Student: What surface does this nanobody cover on its target, the RNA polymerase subunit Rpo11 from Candidatus Micrarchaeota? These are the sequences.

Target: MEVKVLAKEKNVLELELEGGDRSLAQVIAERLNQEKDVDFAAYKVDHPLVSDPRLYVRTKKGDPVKLVLDTLKEIKKEVADFRKQFVEISK

Starting nanobody: QVQLVESGGGLVQAGGSLRLSCTASGRTDNIITMAWFRQAPGKEREFLATVGWLSGITYYMDSVKGRFTISRDKGKNTVYLQMDSLKPEDTAVYYCTADDIRLQDDLYWGQGTQVTVSS

Folding the sequences together gives this model.
Amino acid sequence: MEVKVLAKEKNVLELELEGGDRSLAQVIAERLNQEKDVDFAAYKVDHPLVSDPRLYVRTKKGDPVKLVLDTLKEIKKEVADFRKQFVEISK
Amino acid sequence: QVQLVESGGGLVQAGGSLRLSCTASGRTDNIITMAWFRQAPGKEREFLATVGWLSGITYYMDSVKGRFTISRDKGKNTVYLQMDSLKPEDTAVYYCTADDIRLQDDLYWGQGTQVTVSS
């Protein structure tokens, strides 16, 4: 999966997820929509024959890039915690 | 809510050119892409081209690549389809669409404009 920036403005970020997994993009968008500073985030595919999936983020305030990074840190932390608990189950 | 109004359709000779316009009104601040479709009599609706509203990046189906050009003017809330080297098989109703950041598996559609290409 390769991430390309299609547009970057004060409160708007548009990314193209080349070869991207739909489920990951949807989880990121869903989590972004839970943030108070996020107006709306969405995963979109214009047309499967001609374009890759895209992630749109609009913020009420704050840098959308920073909000995406913070969200990714949160997801990473949750996955790490789940893995840690699962290791205990395997003992 | 977004309203889309197409214009510029009509009758043109084969080999000729036509420029379609589509103006968006209403809650347009959420528009992320605009696109053109067409439907010929007895055929399924066909996607033609799309343009990213912020990026200006365009995509075309092979059937129209090189002959049709999609463009947008953000200041006028308008998308265009320049159609060159028209053929009788281009005869159809042409529809403008807009995708909105909040829509899911749906689009706003215009009412369509008829393009007729005579031999």

Tutor: It covers a set of strands bearing target Leu6, Glu16, Phe40, Lys44, Arg54 and Tyr56, plus the loop from Asp46 to Asp52. Numbering is sequential along each chain, not an antibody scheme. All structures and binding effects here are predicted, not measured. Each round makes replacements in the parent, the best binder so far.

Student: How does p.Ile32Phe with p.Ser55His look for binding?

Tutor: Poor; predicted binding deteriorates, so the parent stays. In CDR1, Phe32 keeps isoleucine's packing against target Lys44 and Tyr56 and adds Glu14 and Arg54. In CDR2, His55 still touches target Leu6 and gains a hydrogen bond to Glu14. These extra contacts don't explain the decline.

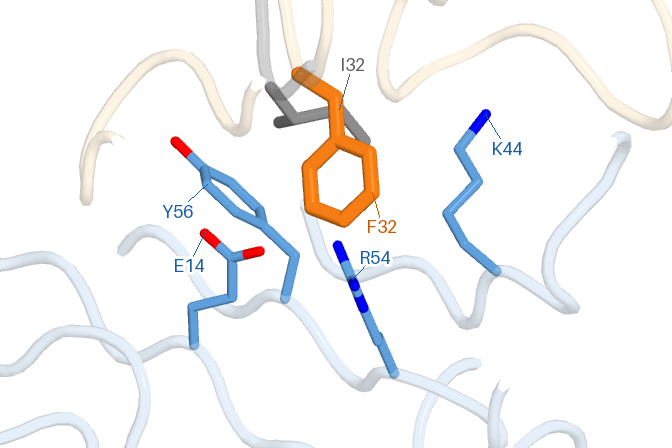
Position 32 with p.Ile32Phe beside target Glu14, Lys44, Arg54 and Tyr56, with the old side chain gray, the new orange and the target blue. The close-ups each come from a single predicted structure, whose polar contacts are dashed; only those that persist from model to model count as bonds in the text.

Student: Does p.Asp29Tyr with p.Ile32Met favour binding or disfavour it?

Tutor: The prediction disfavours it, and neither is kept. The parent's Asp29, in CDR1, has a backbone hydrogen bond to target Arg58, while Ile32 rests on Lys44 and Tyr56. The variant has no reliable placement, so its contacts are unknown.

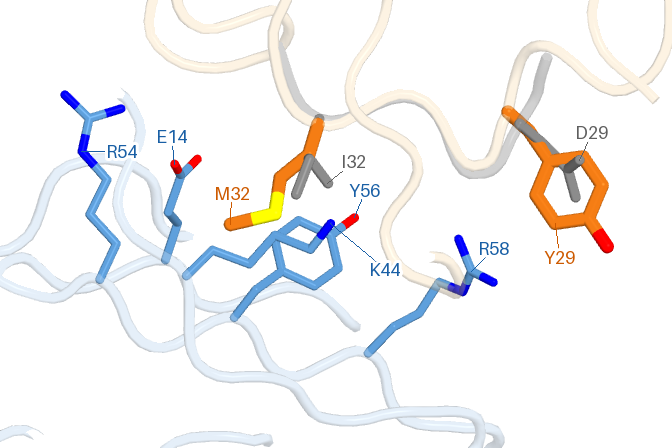
The p.Asp29Tyr and p.Ile32Met replacements, with target Lys44, Tyr56 and Arg58.

Student: Tell me plainly whether p.Ile32Val with p.Leu103Tyr helps or harms binding.

Tutor: It harms predicted binding badly, and both are dropped. Valine trims the side chain facing target Lys44 and Tyr56, while tyrosine enlarges a CDR3 residue whose backbone bonds to Lys44. With no dependable pose, this round cannot separate their effects.

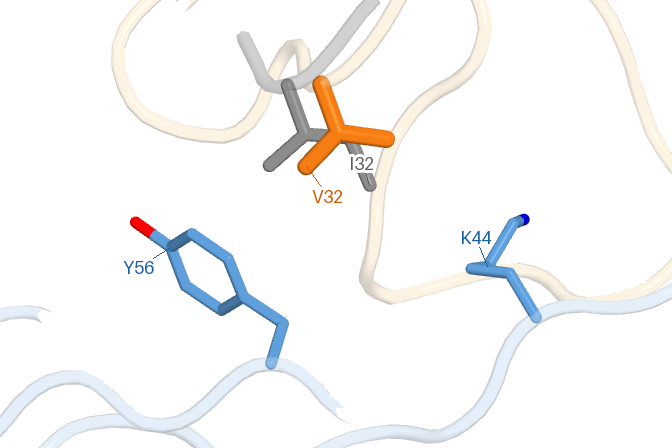
The p.Ile32Val replacement near target Lys44 and Tyr56.

Student: If p.Leu103Tyr alone were made, would binding suffer?

Tutor: Yes, predicted binding would suffer greatly, so it is discarded. Again the pose is uncertain, and tyrosine alone suffices for that. Perhaps its rigid ring is hard to accommodate while the backbone bonds to target Lys44.

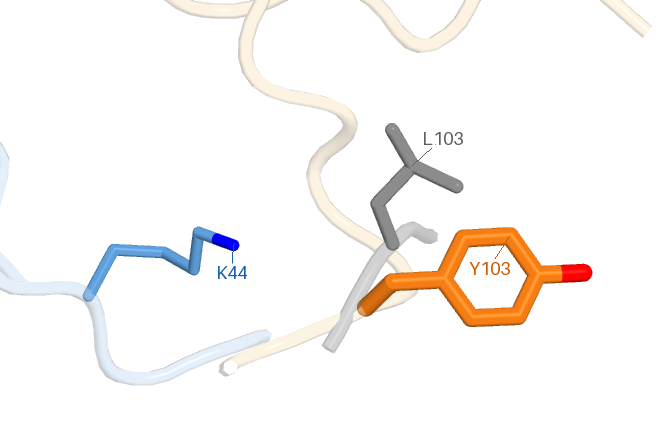
The p.Leu103Tyr replacement beside target Lys44.

Student: How does p.Tyr59Leu look?

Tutor: Poor; modelled binding weakens, and the parent stands. Leucine preserves this CDR2 position's packing on target Val50 and Ser51 but loses tyrosine's hydrogen bond to Glu16. I infer that the site benefits from a polar contact as well as packing.

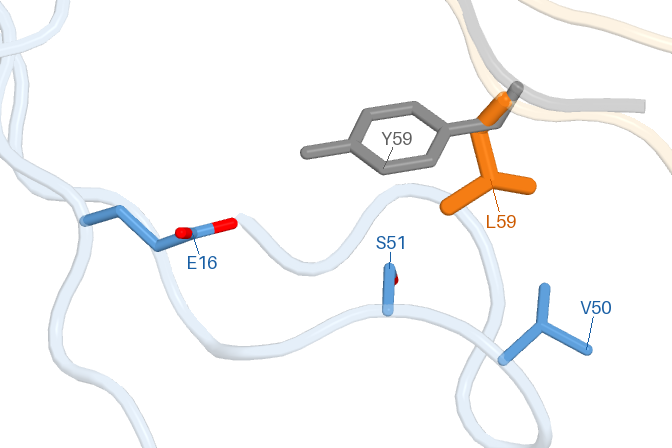
The p.Tyr59Leu replacement with target Glu16, Val50 and Ser51.

Student: Does p.Tyr59Glu with p.Leu103Arg favour binding or disfavour it?

Tutor: The prediction favours it, and this becomes the parent. Glu59 trades the hydrogen bond to target Glu16 for a salt bridge with Arg54 and still touches Val50, though Glu16 is now a nearby like charge. Arg103 retains the backbone bond to target Lys44, and binder Leu54 picks up target Glu14. The salt bridge is a plausible cause, but neither replacement is tested alone.

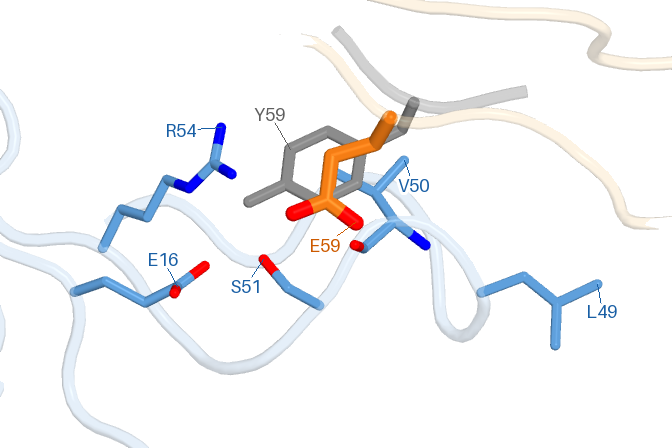
The p.Tyr59Glu replacement among target Glu16, Val50, Ser51 and Arg54.

Student: Tell me plainly whether p.Thr33Ser with p.Ile57Lys helps or harms.

Tutor: Neither, really, as predicted, so the parent stays. In CDR2, Lys57 keeps isoleucine's contact with target Leu6 and adds a salt bridge to Glu16. In CDR1, Thr33 grazes target Tyr56, whereas serine grazes Asp46. Binder Thr50 gains a hydrogen bond to target Asp46, but binder Leu54 leaves target Glu14. Gains and losses may cancel.

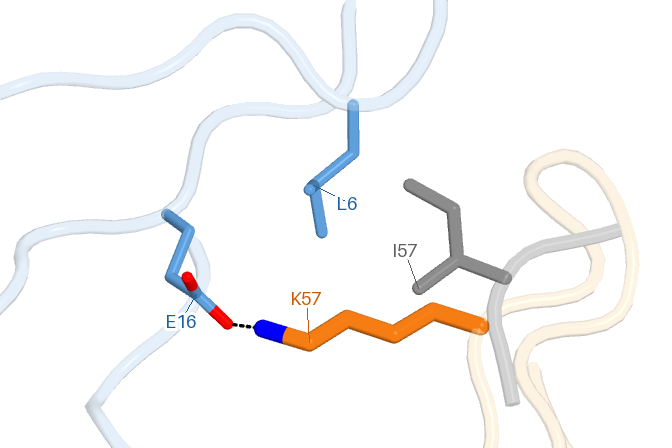
The p.Ile57Lys replacement with target Leu6 and Glu16.

Student: If p.Asp100Tyr and p.Gln104Asp were made, would binding suffer?

Tutor: Yes, severely in the prediction, and neither survives. In the parent's CDR3, the Asp100 backbone bonds to target Lys44, and Gln104 bonds to the backbone of target Tyr43. Shorter, charged aspartate might not reproduce glutamine's bond, but no trustworthy pose emerges to check that.

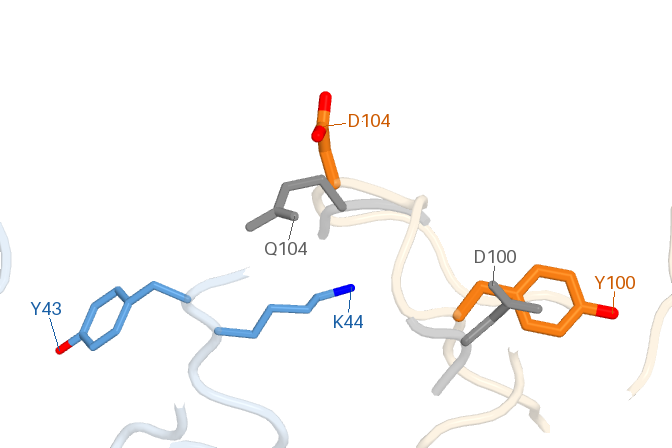
The p.Asp100Tyr and p.Gln104Asp replacements near target Tyr43 and Lys44.

Student: How does p.Ser55Thr with p.Ile57Leu look?

Tutor: Unremarkable, with predicted binding about unchanged and the parent retained. Thr55 sits against target Leu6 as serine does, Leu57 only brushes it, and binder Leu54 loses target Val12. This edge seems to tolerate conservative changes.

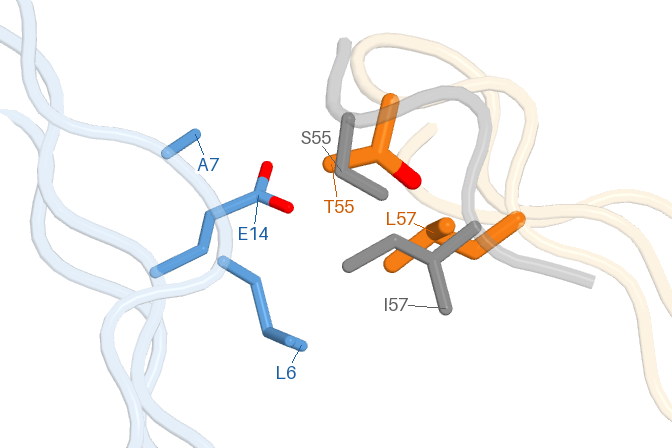
The p.Ser55Thr and p.Ile57Leu replacements beside target Leu6, Ala7 and Glu14.

Student: Does p.Leu54Val with p.Arg102Leu favour binding or disfavour it?

Tutor: The prediction strongly disfavours it, so both go. The parent's Leu54, in CDR2, lies against target Ala7, Glu9, Val12 and Glu14. Its Arg102, in CDR3, pairs with target Asp39 and packs on Phe40. Valine has less reach and leucine cannot form a salt bridge. Either might matter, as the variant's position is unresolved.

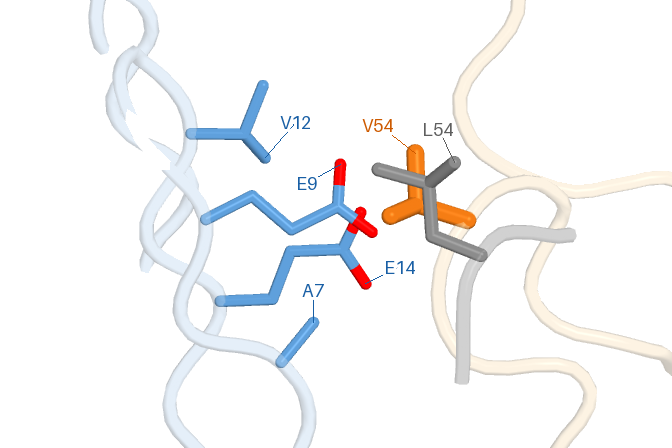
The p.Leu54Val replacement with target Ala7, Glu9, Val12 and Glu14.

Student: Tell me plainly whether p.Ser55Asn with p.Ile57His helps or harms.

Tutor: It does major harm to predicted binding, and the parent remains. Both original residues touch target Leu6. Asparagine and histidine may suit that hydrophobic neighbour poorly, but without a credible pose that is conjecture.

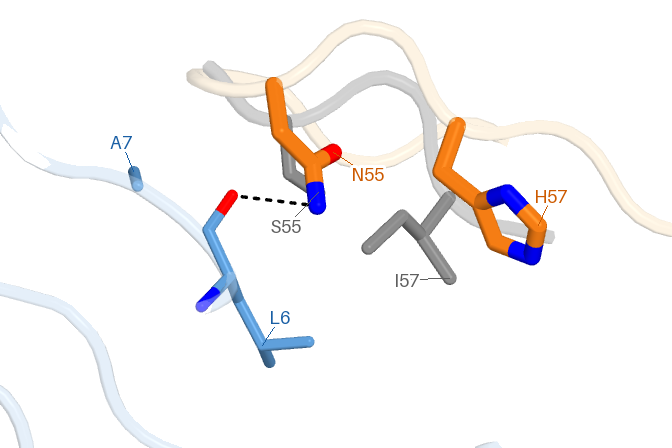
The p.Ser55Asn and p.Ile57His replacements near target Leu6 and Ala7.

Student: If p.Ile32Val and p.Ile101Leu were made, would binding suffer?

Tutor: No, predicted binding would actually improve, giving a new parent. Val32 still packs on target Lys44 and Tyr56, and Leu101, in CDR3, on Phe40 and Tyr56. Binder Leu54 loses target Val12. The contacts don't explain the gain, though these aliphatic shapes may fit better around target Tyr56. Notice that valine's earlier pairing with Tyr103 hid that it can be accommodated.

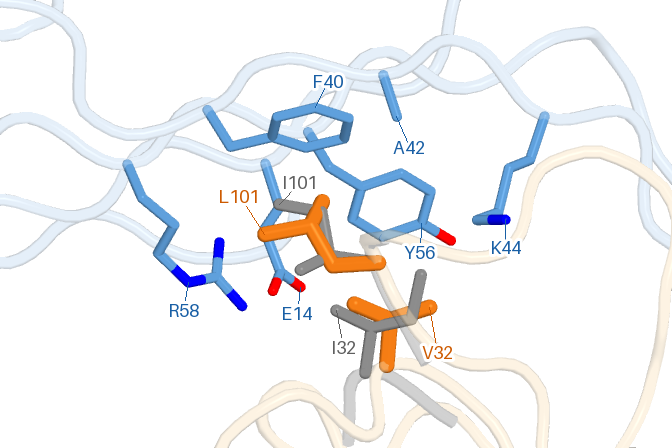
The p.Ile32Val and p.Ile101Leu replacements around target Phe40, Lys44 and Tyr56.

Student: How does p.Glu59Tyr with p.Gln104Glu look?

Tutor: Very poor; predicted binding falls sharply, and neither is adopted. Tyrosine gives up the salt bridge to target Arg54. Glutamate lacks the amide donor that glutamine can offer the backbone of target Tyr43. No firm pose results. Since the starting design accommodates Tyr59, I suspect position 104, without proof.

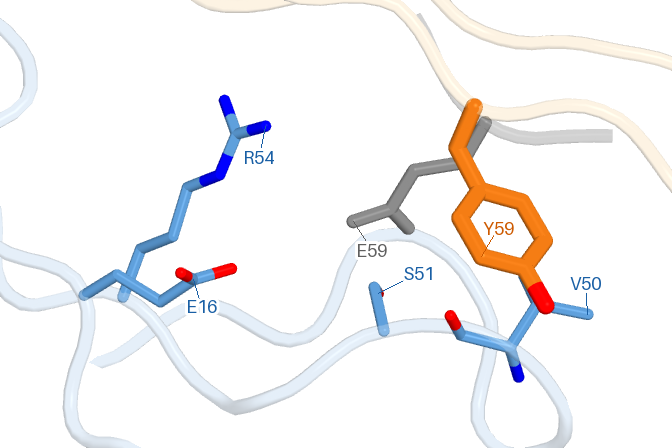
The p.Glu59Tyr replacement with target Glu16, Val50, Ser51 and Arg54.

Student: Does p.Leu101Met with p.Gln104Phe favour binding or disfavour it?

Tutor: The prediction disfavours it heavily, leaving the parent unchanged. Methionine puts a more flexible chain where leucine meets target Phe40 and Tyr56, and phenylalanine's side chain cannot hydrogen-bond to target Tyr43. The new arrangement is too uncertain to interpret.

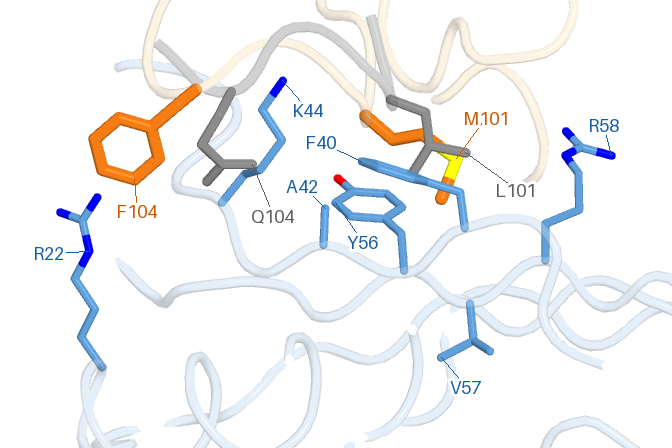
The p.Leu101Met and p.Gln104Phe replacements near target Phe40, Lys44 and Tyr56.

Student: Tell me plainly whether p.Leu101Tyr with p.Gln104Ile helps or harms.

Tutor: It harms predicted binding greatly, and both are dropped. Tyrosine might crowd target Phe40 and Tyr56, while isoleucine removes the amide facing target Tyr43. Every variant so far lacking Gln104 has no convincing pose, though each carries a second replacement.

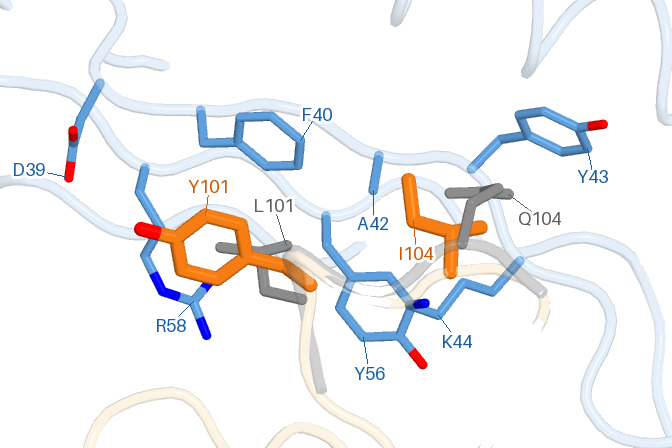
The p.Leu101Tyr and p.Gln104Ile variant laid onto the parent's pose, with target Phe40, Tyr43 and Tyr56.

Student: If p.Ile57Lys alone were made, would binding suffer?

Tutor: No, predicted binding would improve, and it is kept. Isoleucine only skims target Leu6, whereas lysine forms a salt bridge with Glu16, despite nearby Arg54. Binder Thr50 gains a hydrogen bond to target Asp46, although binder Glu59 approaches that acid and binder Met61 loses target Leu49. The bridge probably helps. Its earlier neutral showing may reflect Ser33 or the different parent.

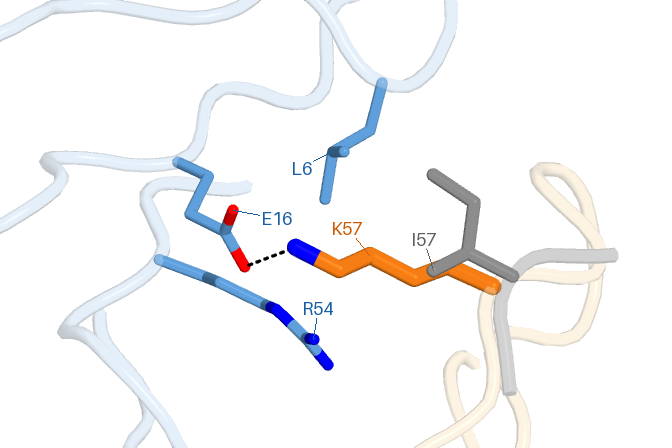
The p.Ile57Lys replacement among target Leu6, Glu16 and Arg54.

Student: Which design is best overall?

Tutor: That one, carrying p.Ile32Val, p.Ile57Lys, p.Tyr59Glu, p.Ile101Leu and p.Leu103Arg. Its predicted binding is far better than the starting design's, with moderate confidence in the interface.

Final nanobody: QVQLVESGGGLVQAGGSLRLSCTASGRTDNIVTMAWFRQAPGKEREFLATVGWLSGKTEYMDSVKGRFTISRDKGKNTVYLQMDSLKPEDTAVYYCTADDLRRQDDLYWGQGTQVTVSS

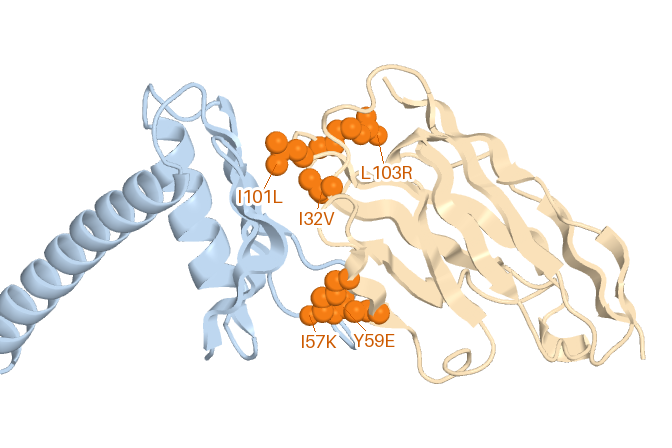
The final complex, with the target pale blue, the binder pale orange and changed side chains as orange spheres.

Student: So what does this target want from a binder?

Tutor: The predictions favour modest aliphatic side chains, Val32 and Leu101, around target Tyr56, and complementary charges: binder Lys57 to target Glu16, Glu59 to Arg54, Asp99 to Lys44 and Arg102 to Asp39. They favour preserving the backbone bonds from binder positions 100 and 103 to target Lys44, and Gln104's amide beside target Tyr43. At the edges, binder Leu54 packs on target Ala7, Thr50 bonds to target Asp46, and framework Phe47 and Met61 cover target His47.

The clearest things to avoid are tyrosine at binder position 103 and leucine at 59, each unfavourable alone in the predictions. Larger residues at 32 or 101, and losing Leu54, Arg102 or Gln104, also look risky, but that evidence comes only from paired replacements.